# Interface variants of a minibinder against glycine cleavage system H protein

The starting design was a 93-residue helical minibinder set against bacterial glycine cleavage system H protein. All structures and binding outcomes described here were computed by a structure prediction model, not measured.

Target: MSEFQGCQLPEDLHYDLDYVWARPEEDGTFTIGVTDPAQTMSGRLQKARIKKVGTHLEAGRHVATLESGKWAGGVPVPFAGSVVARNDTLLENPHLINIDPYGDAWIARVRPDDPATALERLHTGPDAVAALQAWIKRYDVQCMRCSD

Starting design: SREENILYGMIRMSLPAILELLDDLEKQDLSKEQKEAVKDFKKINRKMKRNGKVDLDEYKRKVRRFIRLNAEDYKDEEDMQVFLFIVEWIGLN

The two are predicted to dock like this:
């Protein structure tokens, strides 16, 4: 587990080199969430909207919208695919994203139209972590997580 | 400044919702002025995505022009409603 300015940056996840993480699953789908710096910048989340299961997304379209008392934004998926699951807990308890952004607060699972292309559009390893550190530094993020 | 960097980060995280709205509007039968406002706002958002910062006064002027020309015609669209929420809460107008 890499850390920078209090931000956790798991080395085994894939990233869009911005604020979205992805985990390839054995069944060919990807679990999608937002990074620790993204949840920190957003503040305490009050609402999440997640596209319905069965929705097809073109590359770069958002699978979810997140809202706090001071911000709203989208959660893009960098590859074309279809939503196969969404985390309905976030519809009731969106602030879970501020507690456990990489674990219990996964947002959606997406089946890519082409799994090999999806992997090519995602980044992992030391170069991905370095790019995320540059992002954290650029926006002057000091990460924290909610305890409740 | 720190305050400007935080605002740039919030705009950055808003860009997927903003750019999706703009791409979808370009598919509509827009007036010449509406199209120009969409293209100008799309251009400055791509600059923001590329550079991580923009002239904030120019950005706000593009937002206001875009809203003036396009918001009423599309006020019932969910993506427009999300955009107007973003503008209000992070102070882009």
């Amino acid at each position: 587990m890499s850390e920078f300015q209090g931000c956790q940056l798991p080395e085994d996840l894939h990233y869009d080199l911005d604020y979205v993480w992805a985990r390839p699953e054995e069944d060919g789908t990807f679990t999608i969430g937002v990074t620790d710096p993204a949840q920190t910048m957003s503040g305490r989340l009050q609402k999440a909207r997640i596209k319905k299961v069965g929705t097809h997304l073109e590359a770069g379209r958002h699978v979810a919208t997140l809202e706090s008392g001071k911000w709203a934004g989208g959660v893009p998926v960098p590859f074309a695919g279809s939503v196969v699951a969404r985390n309905d807990t976030l519809l009731e308890n969106p602030h879970l994203i501020n507690i456990d952004p990489y674990g219990d607060a996964w947002i959606a699972r997406v089946r890519p139209d082409d799994p090999a292309t999806a992997l090519e559009r995602l980044h992992t390893g030391p170069d991905a972590v370095a790019a995320l550190q540059a992002w954290i530094k650029r926006y002057d993020v000091q990460c924290m997580r909610c305890s409740d | 400044s720190r305050e400007e960097n935080i605002l740039y980060g919030m705009i950055r995280m808003s860009l997927p919702a903003i750019l999706e709205l703009l791409d979808d509007l370009e598919k509509q039968d827009l007036s010449k002025e509406q199209k120009e406002a969409v293209k100008d706002f799309k251009k400055i958002n791509r600059k923001m995505k590329r550079n991580g910062k923009v002239d904030l006064d120019e950005y706000k002027r593009k937002v206001r022009r875009f809203i003036r020309l396009n918001a009423e015609d599309y006020k019932d669209e969910e993506d427009m409603q999300v955009f107007l929420f973003i503008v209000e809460w992070i102070g882009l107008n």

Binder helix 1 ran from target Tyr139 to Arg61 and His62, with its Met13 lodged among target Tyr19, Ala38, Met41, Trp71 and Trp135. Helix 4 lay over the target's strands and loop from Thr65 to Ala72. Each design was made from and compared with the parent, the best design so far, and only improvements were carried forward.

## The strand face and the His62 loop

Phe85Arg, in helix 4, made the design far more likely to bind, by the model. The phenylalanine had rested on target Glu67 and Ala72, whereas the arginine formed a salt bridge with Glu67. Pairing that carboxylate probably outweighed repulsion from nearby target Lys47 and Arg49. Binder Trp89 also gained packing, and this design became the parent.

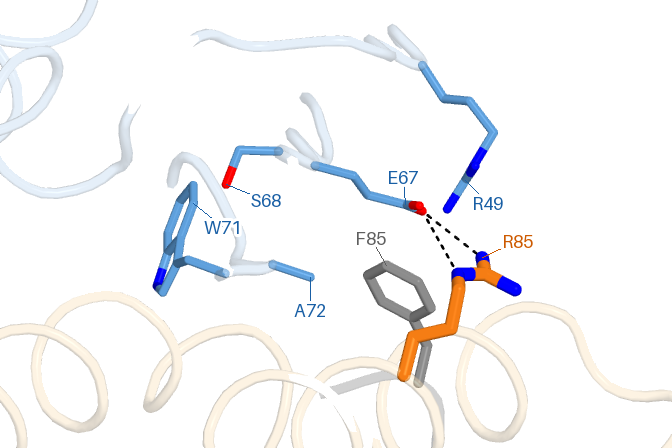
Phe85Arg beside target Arg49, Glu67 and Ala72, with the old side chain gray, the new one orange and target residues blue. In every panel, a dashed line is a polar contact in that particular model; the discussion ignores those that don't recur across predictions.

Ala17Val and Glu20Asp, in helix 1, were together expected to help greatly. The larger valine reached target His62 as well as Gly73, while the shorter acid kept the salt bridge to target Arg61 and hydrogen bonds to His62. Binder Met13 gained a backbone hydrogen bond with target Gly74, and binder Asp79 bonded to His62, suggesting a closer fit. Both changes were carried forward.

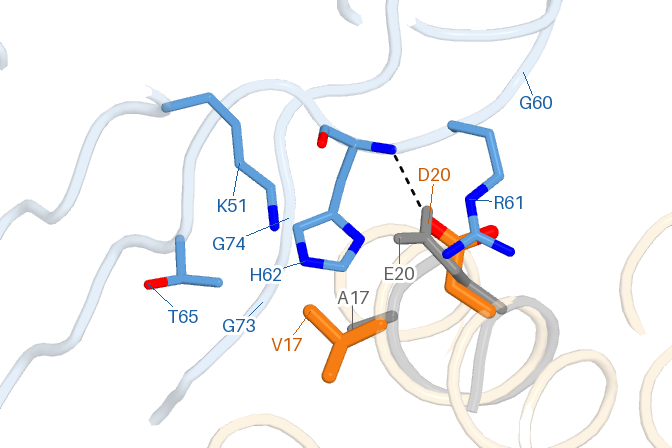
Ala17Val and Glu20Asp with target Arg61, His62 and Gly73.

## The central pocket and its rim

With Met13Arg, Asp23Ser and Glu78Gln, the model rated binding far less likely. It could not place the binder reliably, so the new contacts were unknown. Putting a charge into the largely hydrophobic pocket was a plausible cause, although glutamine also could not keep the salt bridge from binder Glu78 to target Arg49.

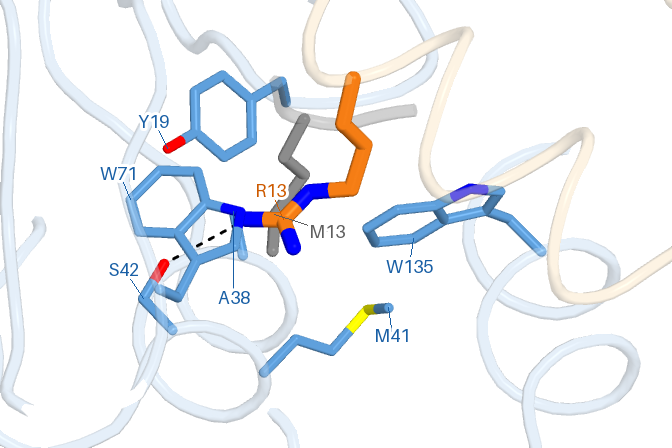
Met13Arg among target Tyr19, Met41, Trp71 and Trp135.

Tyr8Glu with Ser14Asp was expected to hurt badly. The glutamate gave up most of the tyrosine's packing against target Tyr139. The aspartate still bonded to target Trp71 but lost the serine's hydrogen bond to the Ala72 backbone. A carboxylate may be poorly accommodated so near that strand, but neither change was tested alone.

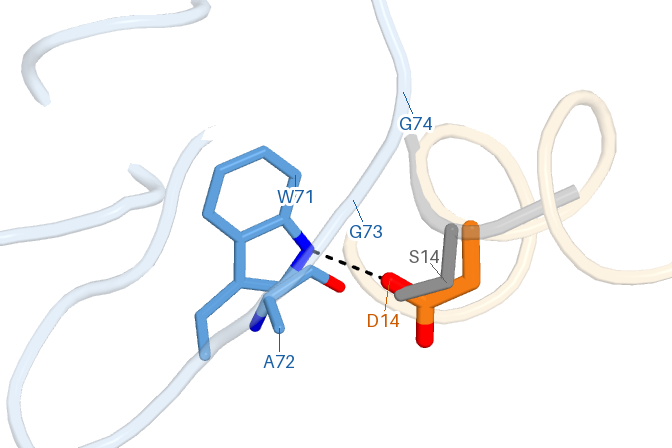
Ser14Asp near target Trp71 and Ala72.

A design carrying Arg12Leu, Asp79Phe and Val82Leu was much less likely to bind, by the model. Binder Leu12 lay against target Trp135 and Tyr139, and binder Leu82 against target Thr65 and Glu67. This packing apparently did not repay the losses, which included the arginine's salt bridge to target Asp18 and the aspartate's hydrogen bond to target His62.

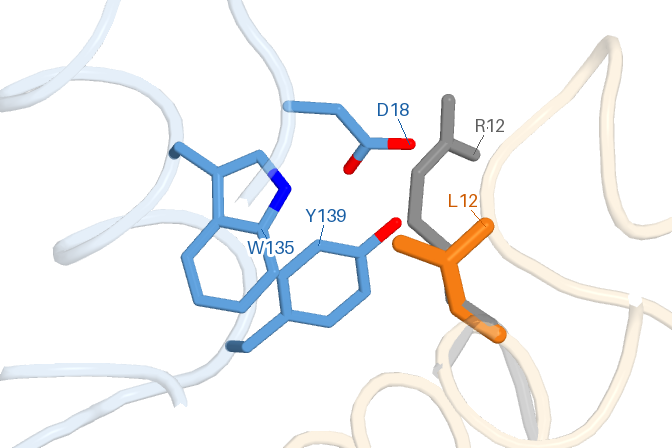
Arg12Leu with target Asp18, Trp135 and Tyr139.

Asp20Glu with Trp89Lys left predicted binding about the same. Either acid made the same contacts with target Arg61 and His62. The lysine lost the tryptophan's packing on target Glu67 and Ala72, but stayed against Lys70 and Trp71 and added a possibly compensating hydrogen bond to the Ser68 backbone.

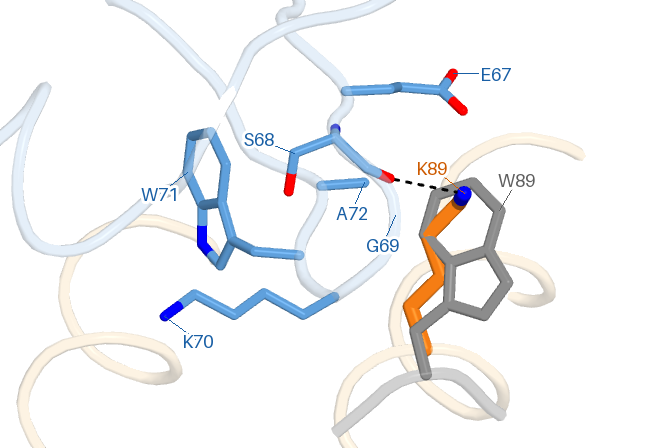
Trp89Lys along target Ser68, Lys70 and Trp71.

Ile6Asn, Arg12Phe and Ser14Ala were jointly expected neither to help nor to hurt. The asparagine bonded to the backbone of target Tyr139 and Asp140, and the phenylalanine traded the Asp18 salt bridge for packing on target Leu17, Tyr19 and Trp135. Alanine removed the serine's hydrogen bonds, which therefore seemed dispensable in this combination.

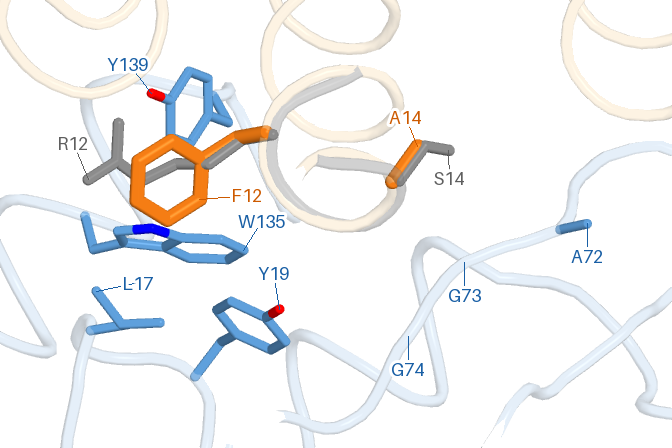
Arg12Phe and Ser14Ala with target Leu17, Tyr19, Ala72 and Trp135.

## Helix 4 and its neighbors

Asp23Gly and Asp79Gln made binding far less likely in the model. Neither new residue held a stable contact with the target. Target His62 lost its hydrogen bond to binder position 79, its packing with binder Val17 and its backbone bond to binder Asp20. Glycine may also have destabilized helix 1.

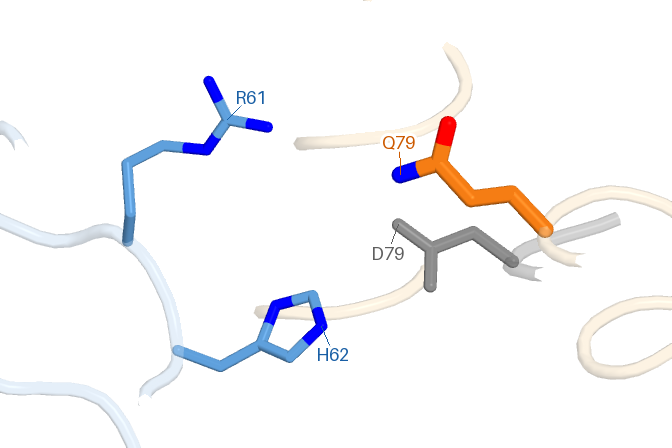
Asp79Gln with target Arg61 and His62.

Val82Ile alone gave a design about as likely to bind as the parent, by the model. The valine had only grazed target Glu67 and Ala72, while the isoleucine reached Thr65. That gain may have been offset as binder Val17 and Asp79 lost contact with target His62.

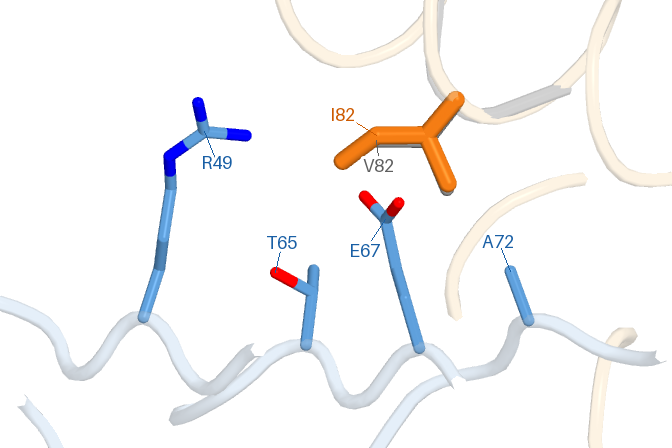
Val82Ile near target Thr65, Glu67 and Ala72.

The combination of Tyr8Leu, Trp89Lys and Ile90Leu was expected to help. The leucines preserved packing on target Tyr139 and Trp71, respectively, and the lysine again bonded to the target Ser68 backbone. The backbone of binder Gly52 also gained a hydrogen bond to Tyr139. No single change could be credited, and all three passed into the new parent.

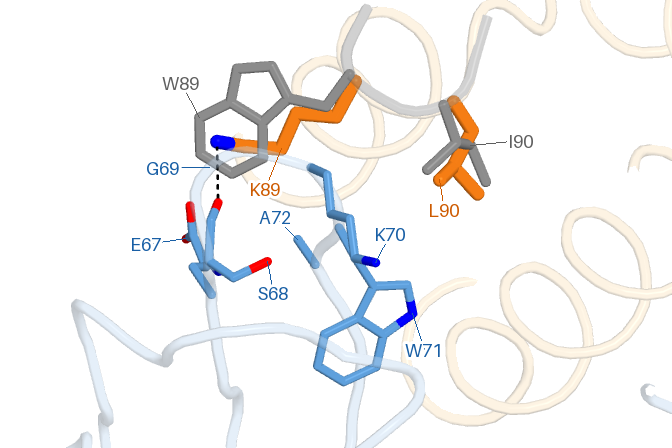
Trp89Lys and Ile90Leu beside target Ser68, Lys70 and Trp71.

Gly9Ser, Asp20Thr and Asp79Leu were expected to hurt severely. The serine packed against target Tyr139. The threonine and leucine still touched target Arg61 and His62, respectively, but without the acids' salt bridge and hydrogen bonds, and helix 1 lost its contacts with target Gly74. Packing alone seemed a poor substitute for polar partners at this loop.

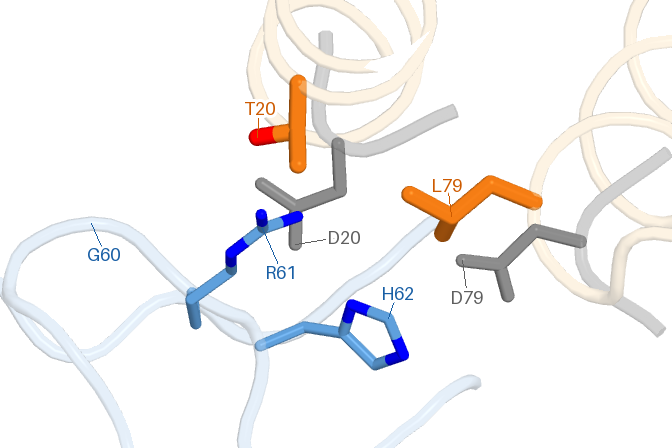
Asp20Thr and Asp79Leu with target Arg61 and His62.

## The Tyr139 edge

Leu8Tyr with Arg12Phe made little difference to predicted binding. Tyrosine lay against target Tyr139 as leucine had. The phenylalanine again exchanged the salt bridge to target Asp18 for contact with Tyr19 and Trp135, suggesting that aromatic packing could stand in for the charge pair.

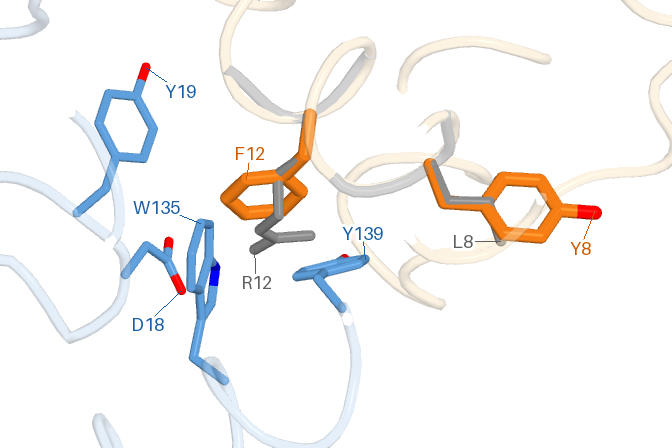
Leu8Tyr and Arg12Phe with target Asp18, Tyr19, Trp135 and Tyr139.

Leu8Lys on its own was expected to be neutral. The lysine only brushed target Tyr139, which also lost its contacts with binder Asn5 and Gly52. Close packing at this edge thus appeared to contribute little.

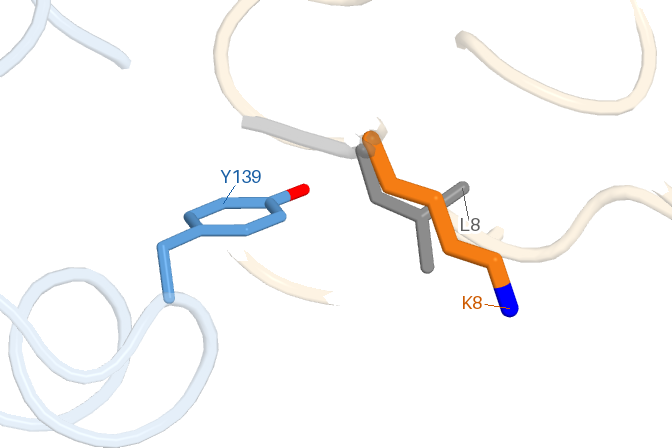
Leu8Lys beside target Tyr139.

After Leu8Val and Arg85His, the modelled likelihood of binding was essentially unchanged. The shorter valine scarcely reached target Tyr139. Histidine replaced the salt bridge to target Glu67 with a hydrogen bond and removed the like-charge approach to target Lys47, so a polar partner for Glu67 may have been sufficient.

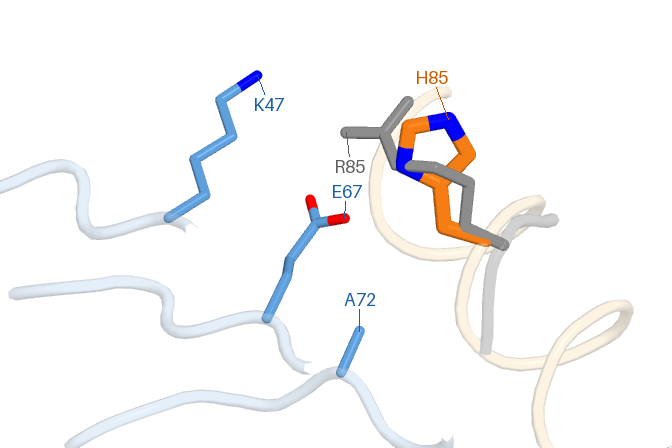
Arg85His with target Lys47, Glu67 and Ala72.

## Helix 1 around target Trp71

Ile6Gln, Met10Lys and Asn70Leu left the design no more or less likely to bind, by the model. The glutamine gained packing on target Met41 and a bond to the Asp140 backbone. The lysine kept the methionine's packing and backbone hydrogen bond with target Trp71, perhaps explaining why its proximity to target Lys70 was tolerated. Binder position 70, in helix 3, made no lasting target contact in either form.

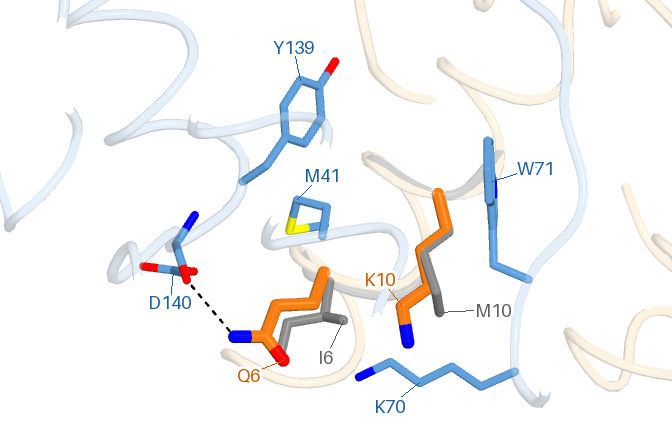
Ile6Gln and Met10Lys with target Met41, Lys70, Trp71 and Asp140.

Met13Tyr together with Arg85Tyr was expected to hurt. Binder Tyr13 occupied the pocket and bonded to target Asp18, but lost contact with Trp135 and the backbone bond to Gly74. Binder Tyr85 bonded to the target Ser68 backbone and lay on Glu67 without pairing its charge. Either the bulkier pocket residue or the missing salt bridge could have been responsible.

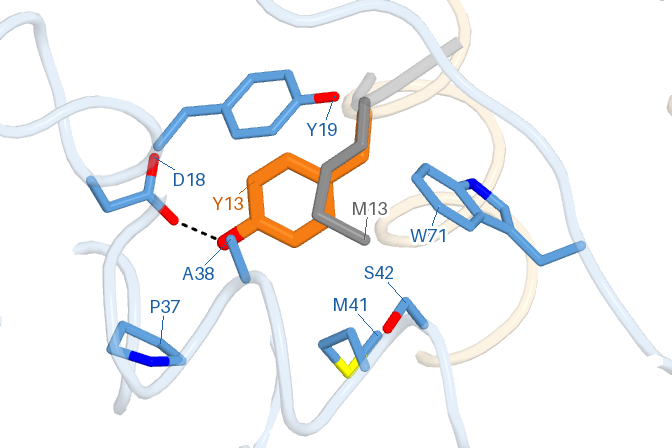
Met13Tyr among target Asp18, Tyr19, Met41 and Trp71.

The design with Asn5Trp, Met10Tyr and Val17Thr was far less likely to bind, by the model. The tryptophan added packing on target Arg138, and the tyrosine on target Met41 and Lys70, but the backbone bond to Trp71 disappeared. The threonine bonded to the target Gly74 backbone, while binder Met13 and Ser14 lost their bonds to target Gly74 and Ala72. Together the changes may have shifted helix 1 along this strand.

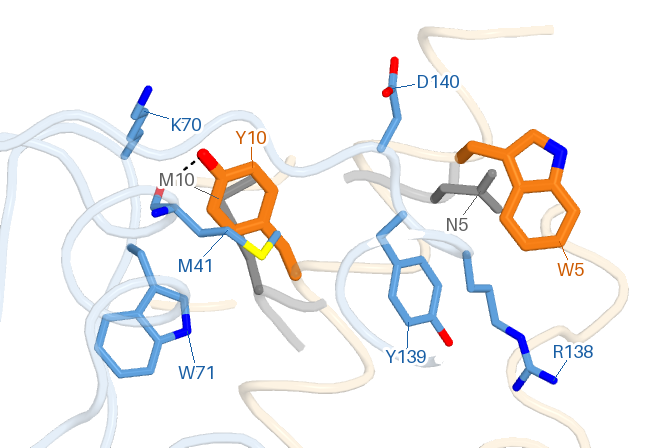
Asn5Trp and Met10Tyr with target Met41, Trp71, Arg138 and Tyr139.

Met13Leu and Pro16Lys were expected to hurt greatly. Leucine touched the same pocket residues as methionine, and lysine still met target Pro76, but both positions lost contact with target Gly74. Helix 1 also lost some packing on target Tyr139 and Asp18. These modest losses did not fully explain so large an effect.

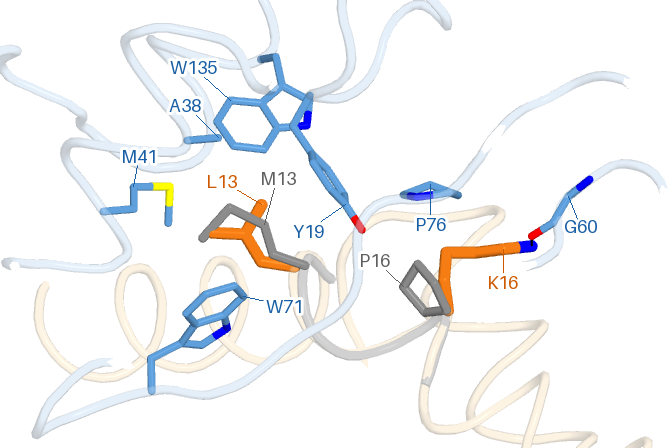
Met13Leu and Pro16Lys with target Tyr19, Trp71, Pro76 and Trp135.

## The interface as a whole

The best design carried Tyr8Leu, Ala17Val, Glu20Asp, Phe85Arg, Trp89Lys and Ile90Leu. By the model, it was far more likely to bind than the starting design, and its interface was predicted with confidence.

Best design: SREENILLGMIRMSLPVILDLLDDLEKQDLSKEQKEAVKDFKKINRKMKRNGKVDLDEYKRKVRRFIRLNAEDYKDEEDMQVFLRIVEKLGLN

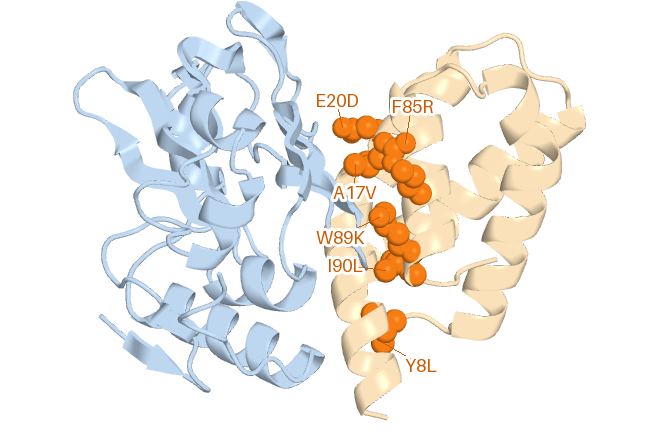
The final complex, with the target pale blue, the binder pale orange and side chains that differ from the start as orange spheres.

On binder helix 1, the predictions favored methionine at position 13 in the hydrophobic pocket, compact Pro16 and Val17 against the target's Gly73 to Pro76 strand, and an acid at position 20 facing target Arg61 and His62. On helix 4, they favored Asp79 near target His62, a positive or hydrogen-bonding partner for target Glu67 at position 85, and Lys89 with Leu90 around target Trp71. Binder position 8 accepted varied side chains, and position 12 accepted arginine or phenylalanine.

The predictions disfavored designs that replaced binder Met13, removed the acid at position 20 or 79, charged the small residue at 14, or put large aromatics at 5 and 10. Each of these came with other changes, so the individual costs remained uncertain. Overall, the model preferred a filled pocket and paired polar groups to added hydrophobic bulk.